Substitutions in a Minibinder Against a Streptomyces MarR Family Regulator

The target was a MarR family transcriptional regulator from Streptomyces.

Target sequence: MTGEQATAGSRTGDAAGPVDEISPADGTGPADETDEVTAAVMAAARLLVGLSARALAEVGSALTLPQLRTLVVLDSSGPVKLAALAATMEVNASTAMRMVDRLEAGGLVDRKVNPDNRREVVLRTTDDGAALVGTVLEHRHREVAALVGRLPVDVRSGLVVGLRALTLAAESPAPDRPGAPDAARDMLPGDTGF

Starting binder sequence: SPLEELVKAYLKLFEPVFSPFKDDPRLYNALLEAFLEYVKSGKSGEEVFEELMEKYGIDDEEKYDMGKEQFLFFAKLFSEERKVLQ

All structures and changes in binding described here were predicted by computation, and none was measured.

The first mutant, M66S, was predicted to destabilize the complex greatly relative to the parent sequence, meaning the best design so far. In the binder's fourth helix, M66 had packed against target residues T64 and R102, which serine only grazed. The short side chain probably left this patch uncovered, and M66 was retained.

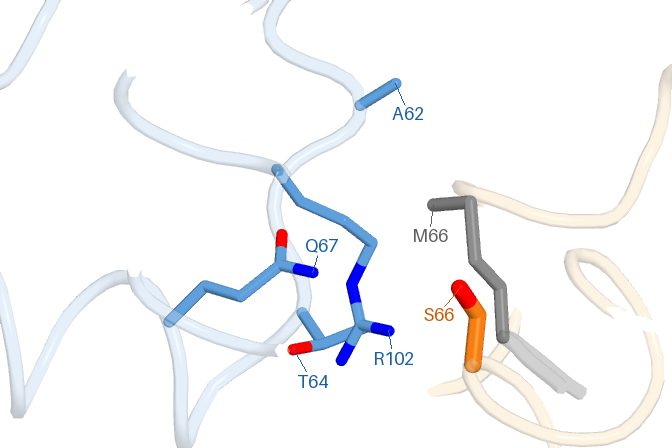
M66S near target residues T64 and R102, with the old side chain gray, the new one orange and the target's residues blue. The close-ups each come from a single predicted structure, whose polar contacts are dashed; a bond that most other predictions lack is treated as absent in the text.

In the F73V variant, predicted recognition of the target was poorer. F73, also in the fourth helix, had rested on a hydrophobic patch formed by the target's V49, L65 and P66. Valine kept only the contact with P66, suggesting that it was too short to span this surface.

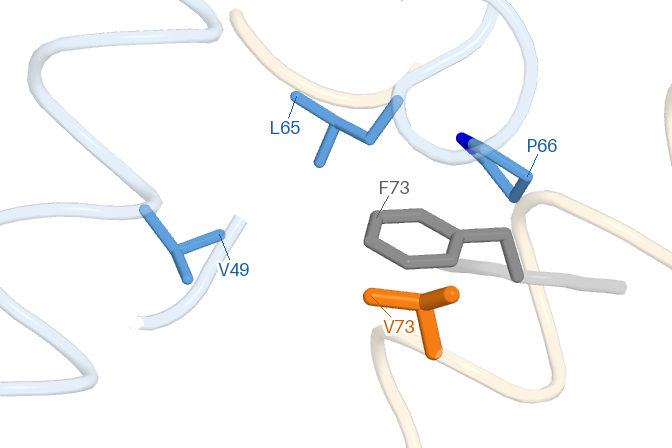
F73V with target residues V49, L65 and P66.

When F73M was modeled, the complex was destabilized. Methionine reached L65, P66 and F194 of the target but not V49, and the binder's E69 lost its hydrogen bond to target T64. A flexible hydrophobic chain was apparently no replacement for a flat ring, so the parent sequence stood.

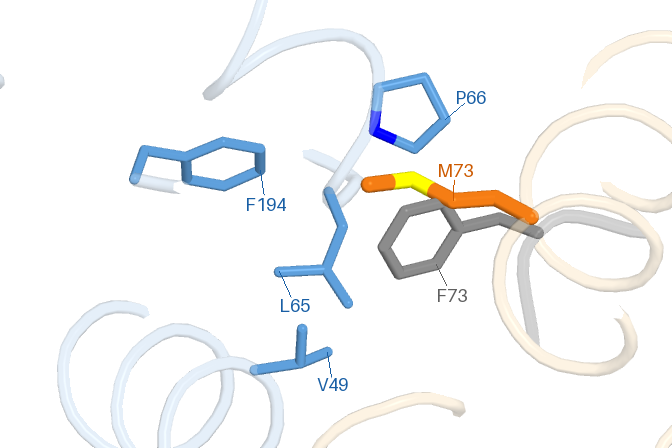
F73M with target residues V49, L65, P66 and F194.

The predicted outcome of E81L was a less stable complex. E81, toward the end of the fourth helix, had formed a salt bridge with the target's R46. Leucine made little contact with that arginine, and the binder shifted. Loss of the charge pair was the likely cost, and the substitution was discarded.

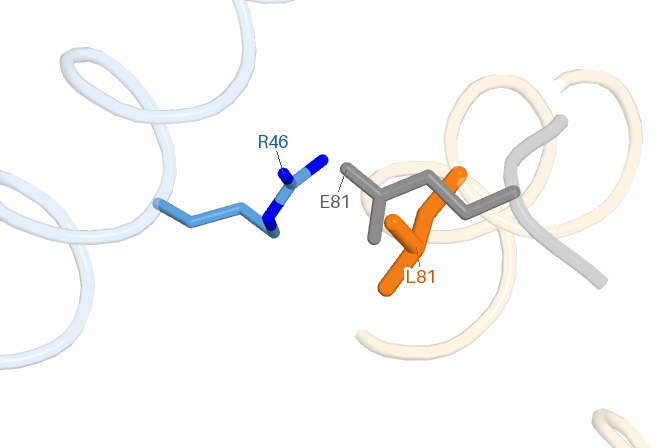
E81L beside target residue R46.

In the P16S+F73Y variant, predicted recognition of the target was better. In the first helix, P16 had only brushed the target's G50, A53 and R54, whereas serine packed against G50. Tyrosine kept an aromatic ring on target L65 and P66, though it no longer met V49. The binder repositioned so that its A9, Y10 and L13 packed against target R46, while its L77 and F78 let go of that residue.

Replacing proline may have relaxed the first helix, but the substitutions came together, and neither could be credited alone. This mutant became the parent sequence.

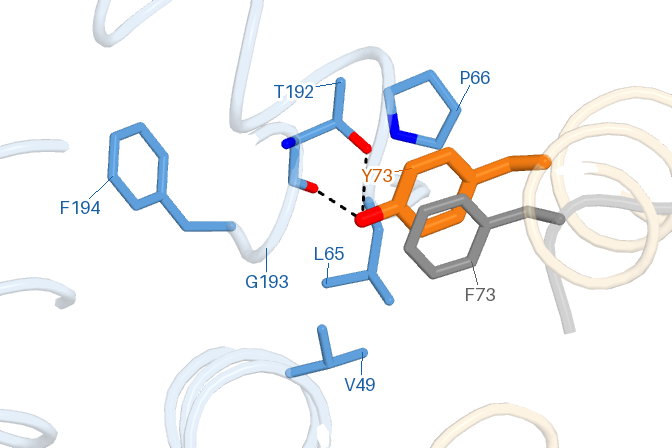
F73Y, one of the two substitutions, with target residues including V49, L65 and P66.

When E80Q was modeled, the stability of the complex was essentially unaffected, although the binder's placement changed. Neither glutamate nor glutamine at this fourth-helix position made steady contact with the target, which probably explained why removing the charge mattered little. It was not carried forward.

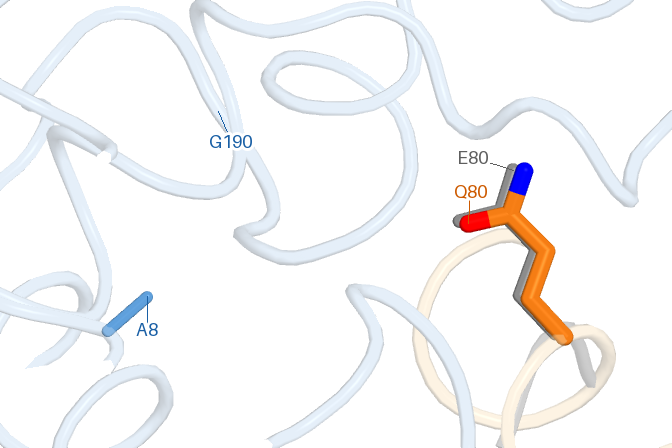
E80Q with target residues A8 and G190.

The E81R substitution was predicted to destabilize the complex. In the parent sequence, E81 packed against the target's M42 and paired with its R46. Arginine kept the M42 contact but brought a positive charge close to R46, and the binder shifted, parting its A9 from that residue. With the leucine result, this suggested that position 81 needed a negative charge as well as packing, and glutamate was kept.

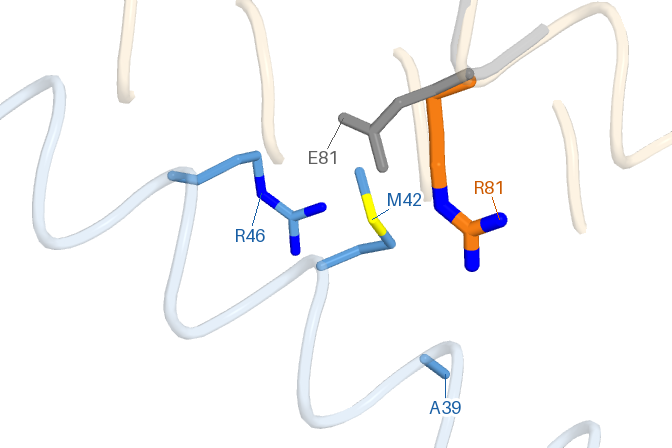
E81R with target residues A39, M42 and R46.

In the L6P+L72G variant, predicted recognition of the target was intact. L6, in the first helix, had made only glancing contact with target R46, and proline made no lasting contact. Position 72, in the fourth helix, stayed clear of the target as either leucine or glycine. Both new residues tend to weaken helices, and the binder did shift, so tolerance at the interface was no assurance of a stable fold. Neither was adopted.

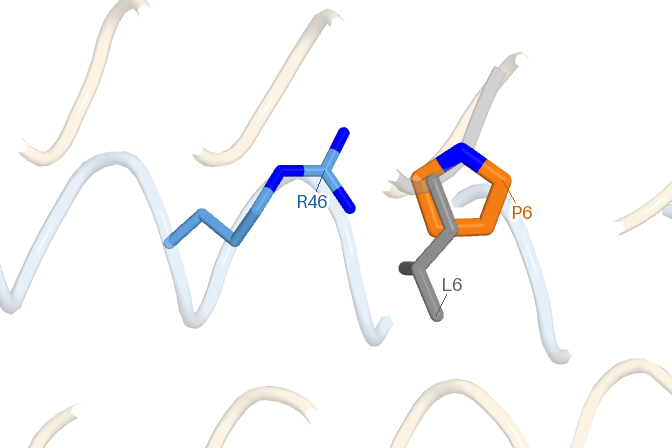
L6P, one of the two substitutions, near target residue R46.

When Y38T was modeled, the complex was about as stable as before. This position lay in the binder's second helix, where neither side chain touched the target consistently. Exchanging a large ring for a small polar group thus seemed to have little bearing on the interface, and the parent sequence was kept.

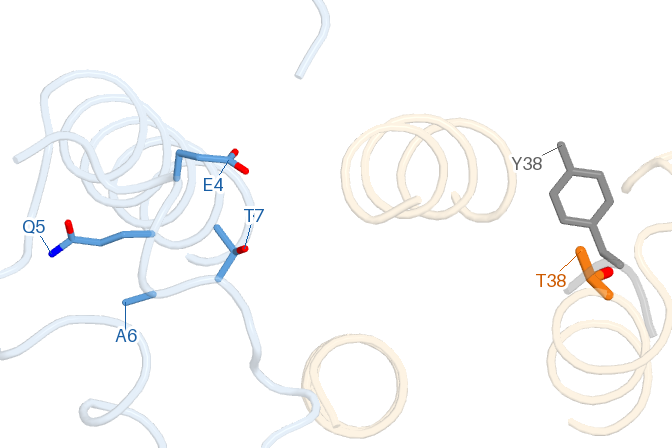
Y38T with target residues E4, Q5, A6 and T7.

The predicted outcome of S16D was a more stable complex. Serine had packed against the target's G50, whereas aspartate packed against R54 and formed a salt bridge with it. The binder also moved, bringing its V84 onto target T38, A39 and M42. A negative charge facing the arginine plausibly anchored the first helix, and the new packing may have added to the gain. S16D was incorporated into the parent sequence.

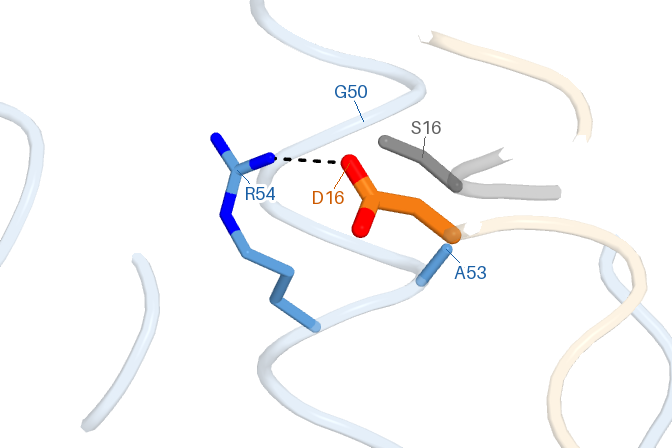
S16D with target residues G50, A53 and R54.

In the D16E variant, predicted recognition of the target was about the same. The longer glutamate preserved the salt bridge with target R54 but not the packing against it, and a further salt bridge appeared between binder K76 and target E90. Charge seemed to matter more than side-chain length here. With no clear gain, aspartate stayed.

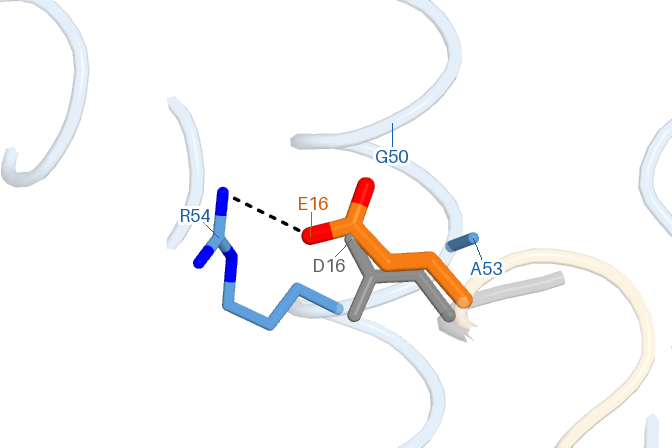
D16E with target residues G50, A53 and R54.

When E69R was modeled, the complex was strongly destabilized. From the fourth helix, E69 had hydrogen bonded to the target's T64, packed against T64 and P66, and formed a salt bridge with R102. Arginine lost all of these and placed a positive charge near target R98 and R102. The binder shifted, and its V84 came away from the target. Although binder D65 now paired with R102, this evidently could not offset the lost contacts and likely repulsion, and E69 was retained.

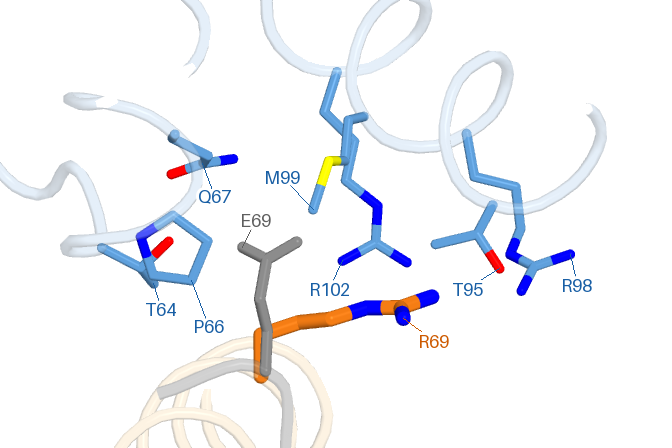
E69R with target residues including T64, P66, R98 and R102.

The Y73W substitution was predicted to destabilize the complex. Tryptophan kept tyrosine's contacts with target L65 and P66 and reached V49 as well. However, the binder's L77 lost V49, and its V84 lost target T38 and A39. The larger ring system may have gained local contact at the expense of the fit farther along the helix. Together with valine and methionine, it pointed to a preference for a single aromatic ring, and tyrosine remained.

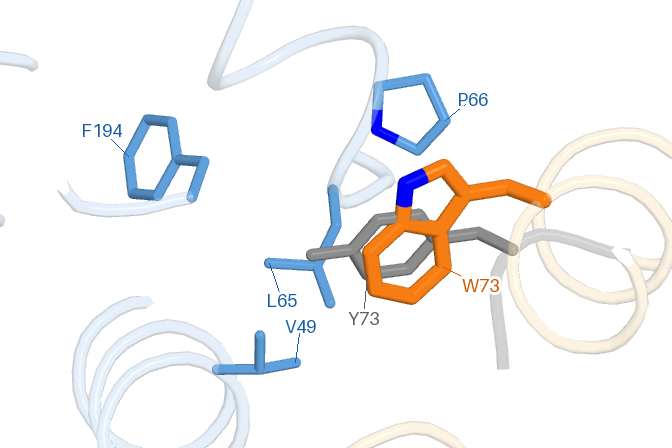
Y73W with target residues V49, L65, P66 and F194.

In the L77N+V84L variant, predicted recognition of the target was poorer. L77 had packed against the target's V49, and V84, at the end of the same fourth helix, against T38, A39 and M42. Neither replacement held a steady contact. Polar asparagine may have been a poor partner for valine, and leucine may have been the wrong shape for its site, but their effects could not be separated. Both were discarded.

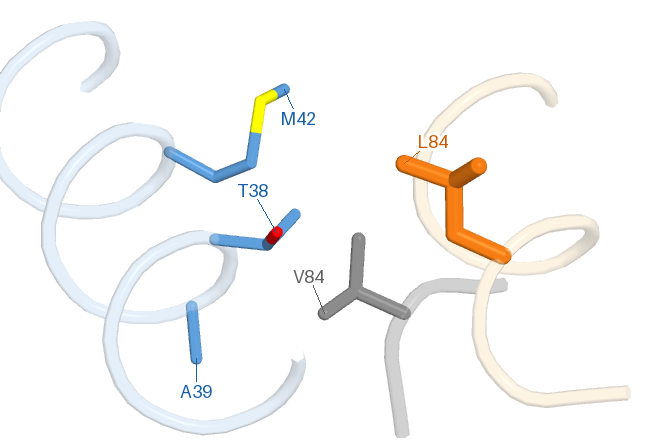
V84L, one of the two substitutions, with target residues T38, A39 and M42.

When Q70I was modeled, the complex was destabilized. Q70, in the fourth helix, had packed against target T64 and L65 and hydrogen bonded to the backbone of L65. Isoleucine, whose side chain cannot form such a bond, kept only the T64 contact. The binder's M66 also lost its packing on T64, and its E69 the hydrogen bond to that residue. Glutamine therefore appeared to help hold its neighbors in place, and it was retained.

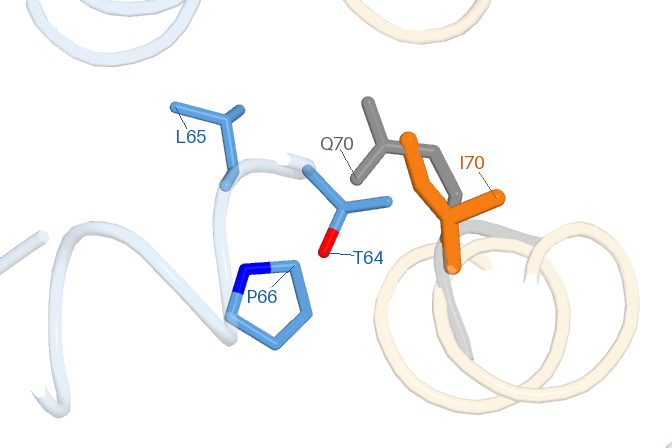
Q70I with target residues T64, L65 and P66.

The predicted outcome of D65E+Q86M was an essentially unchanged complex. In the fourth helix, D65 had only skimmed the target's R102, and glutamate likewise only skimmed R98 and R102. Position 86, at the binder's C terminus, had no steady contact before or after. Both sites seemed too peripheral for these changes to matter, and neither was carried forward.

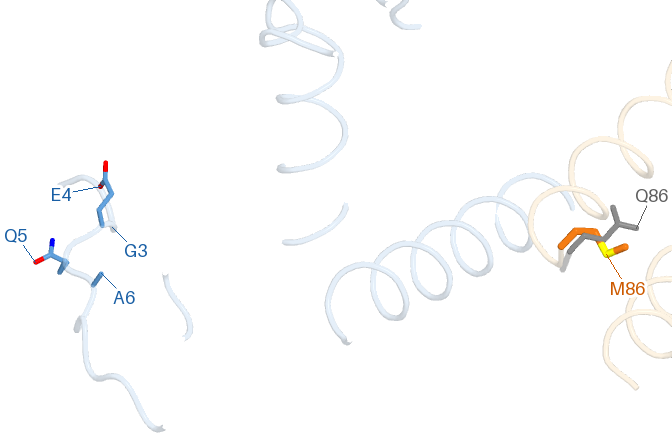
Q86M, one of the two substitutions, with target residues G3, E4, Q5 and A6.

The best design overall differed from the start by P16D+F73Y, reached through P16S+F73Y and then S16D. It was predicted to bind far better than the starting design, and its interface was modeled with confidence.

Final binder sequence: SPLEELVKAYLKLFEDVFSPFKDDPRLYNALLEAFLEYVKSGKSGEEVFEELMEKYGIDDEEKYDMGKEQFLYFAKLFSEERKVLQ

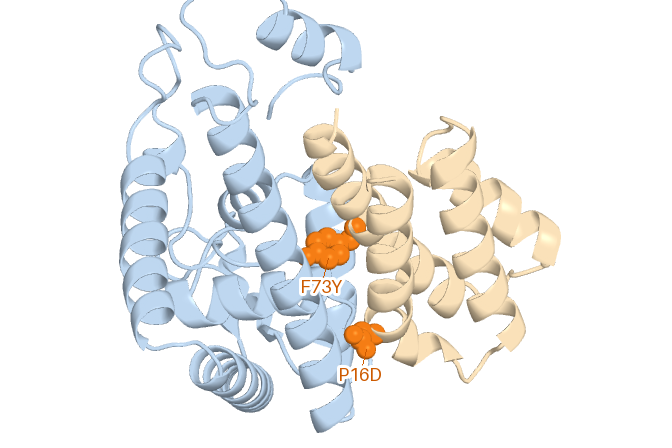
The whole final complex, with the target pale blue, the binder pale orange and the side chains that differ from the start shown as orange spheres.

For this target, the predictions favored acidic binder residues facing its arginines: aspartate or glutamate at position 16 for R54, glutamate at 69 for R102, and glutamate at 81 for R46. Around the target's T64, L65 and P66, they favored a long side chain such as methionine at 66, a hydrogen-bonding glutamine at 70, and a single aromatic ring at 73, with tyrosine in the best design. The binder's L77 and V84, tested only together, supplied hydrophobic packing against target V49 and against T38, A39 and M42. Its A9, Y10 and L13 packed on R46 and its V17 on L65, though none of these was varied.

The predictions disfavored a positive charge at binder position 69 or 81, a hydrophobic replacement at 70 or 81, a short side chain at 66, and a small, flexible or oversized one at 73. The changes tried at positions with little or no target contact offered no predicted advantage.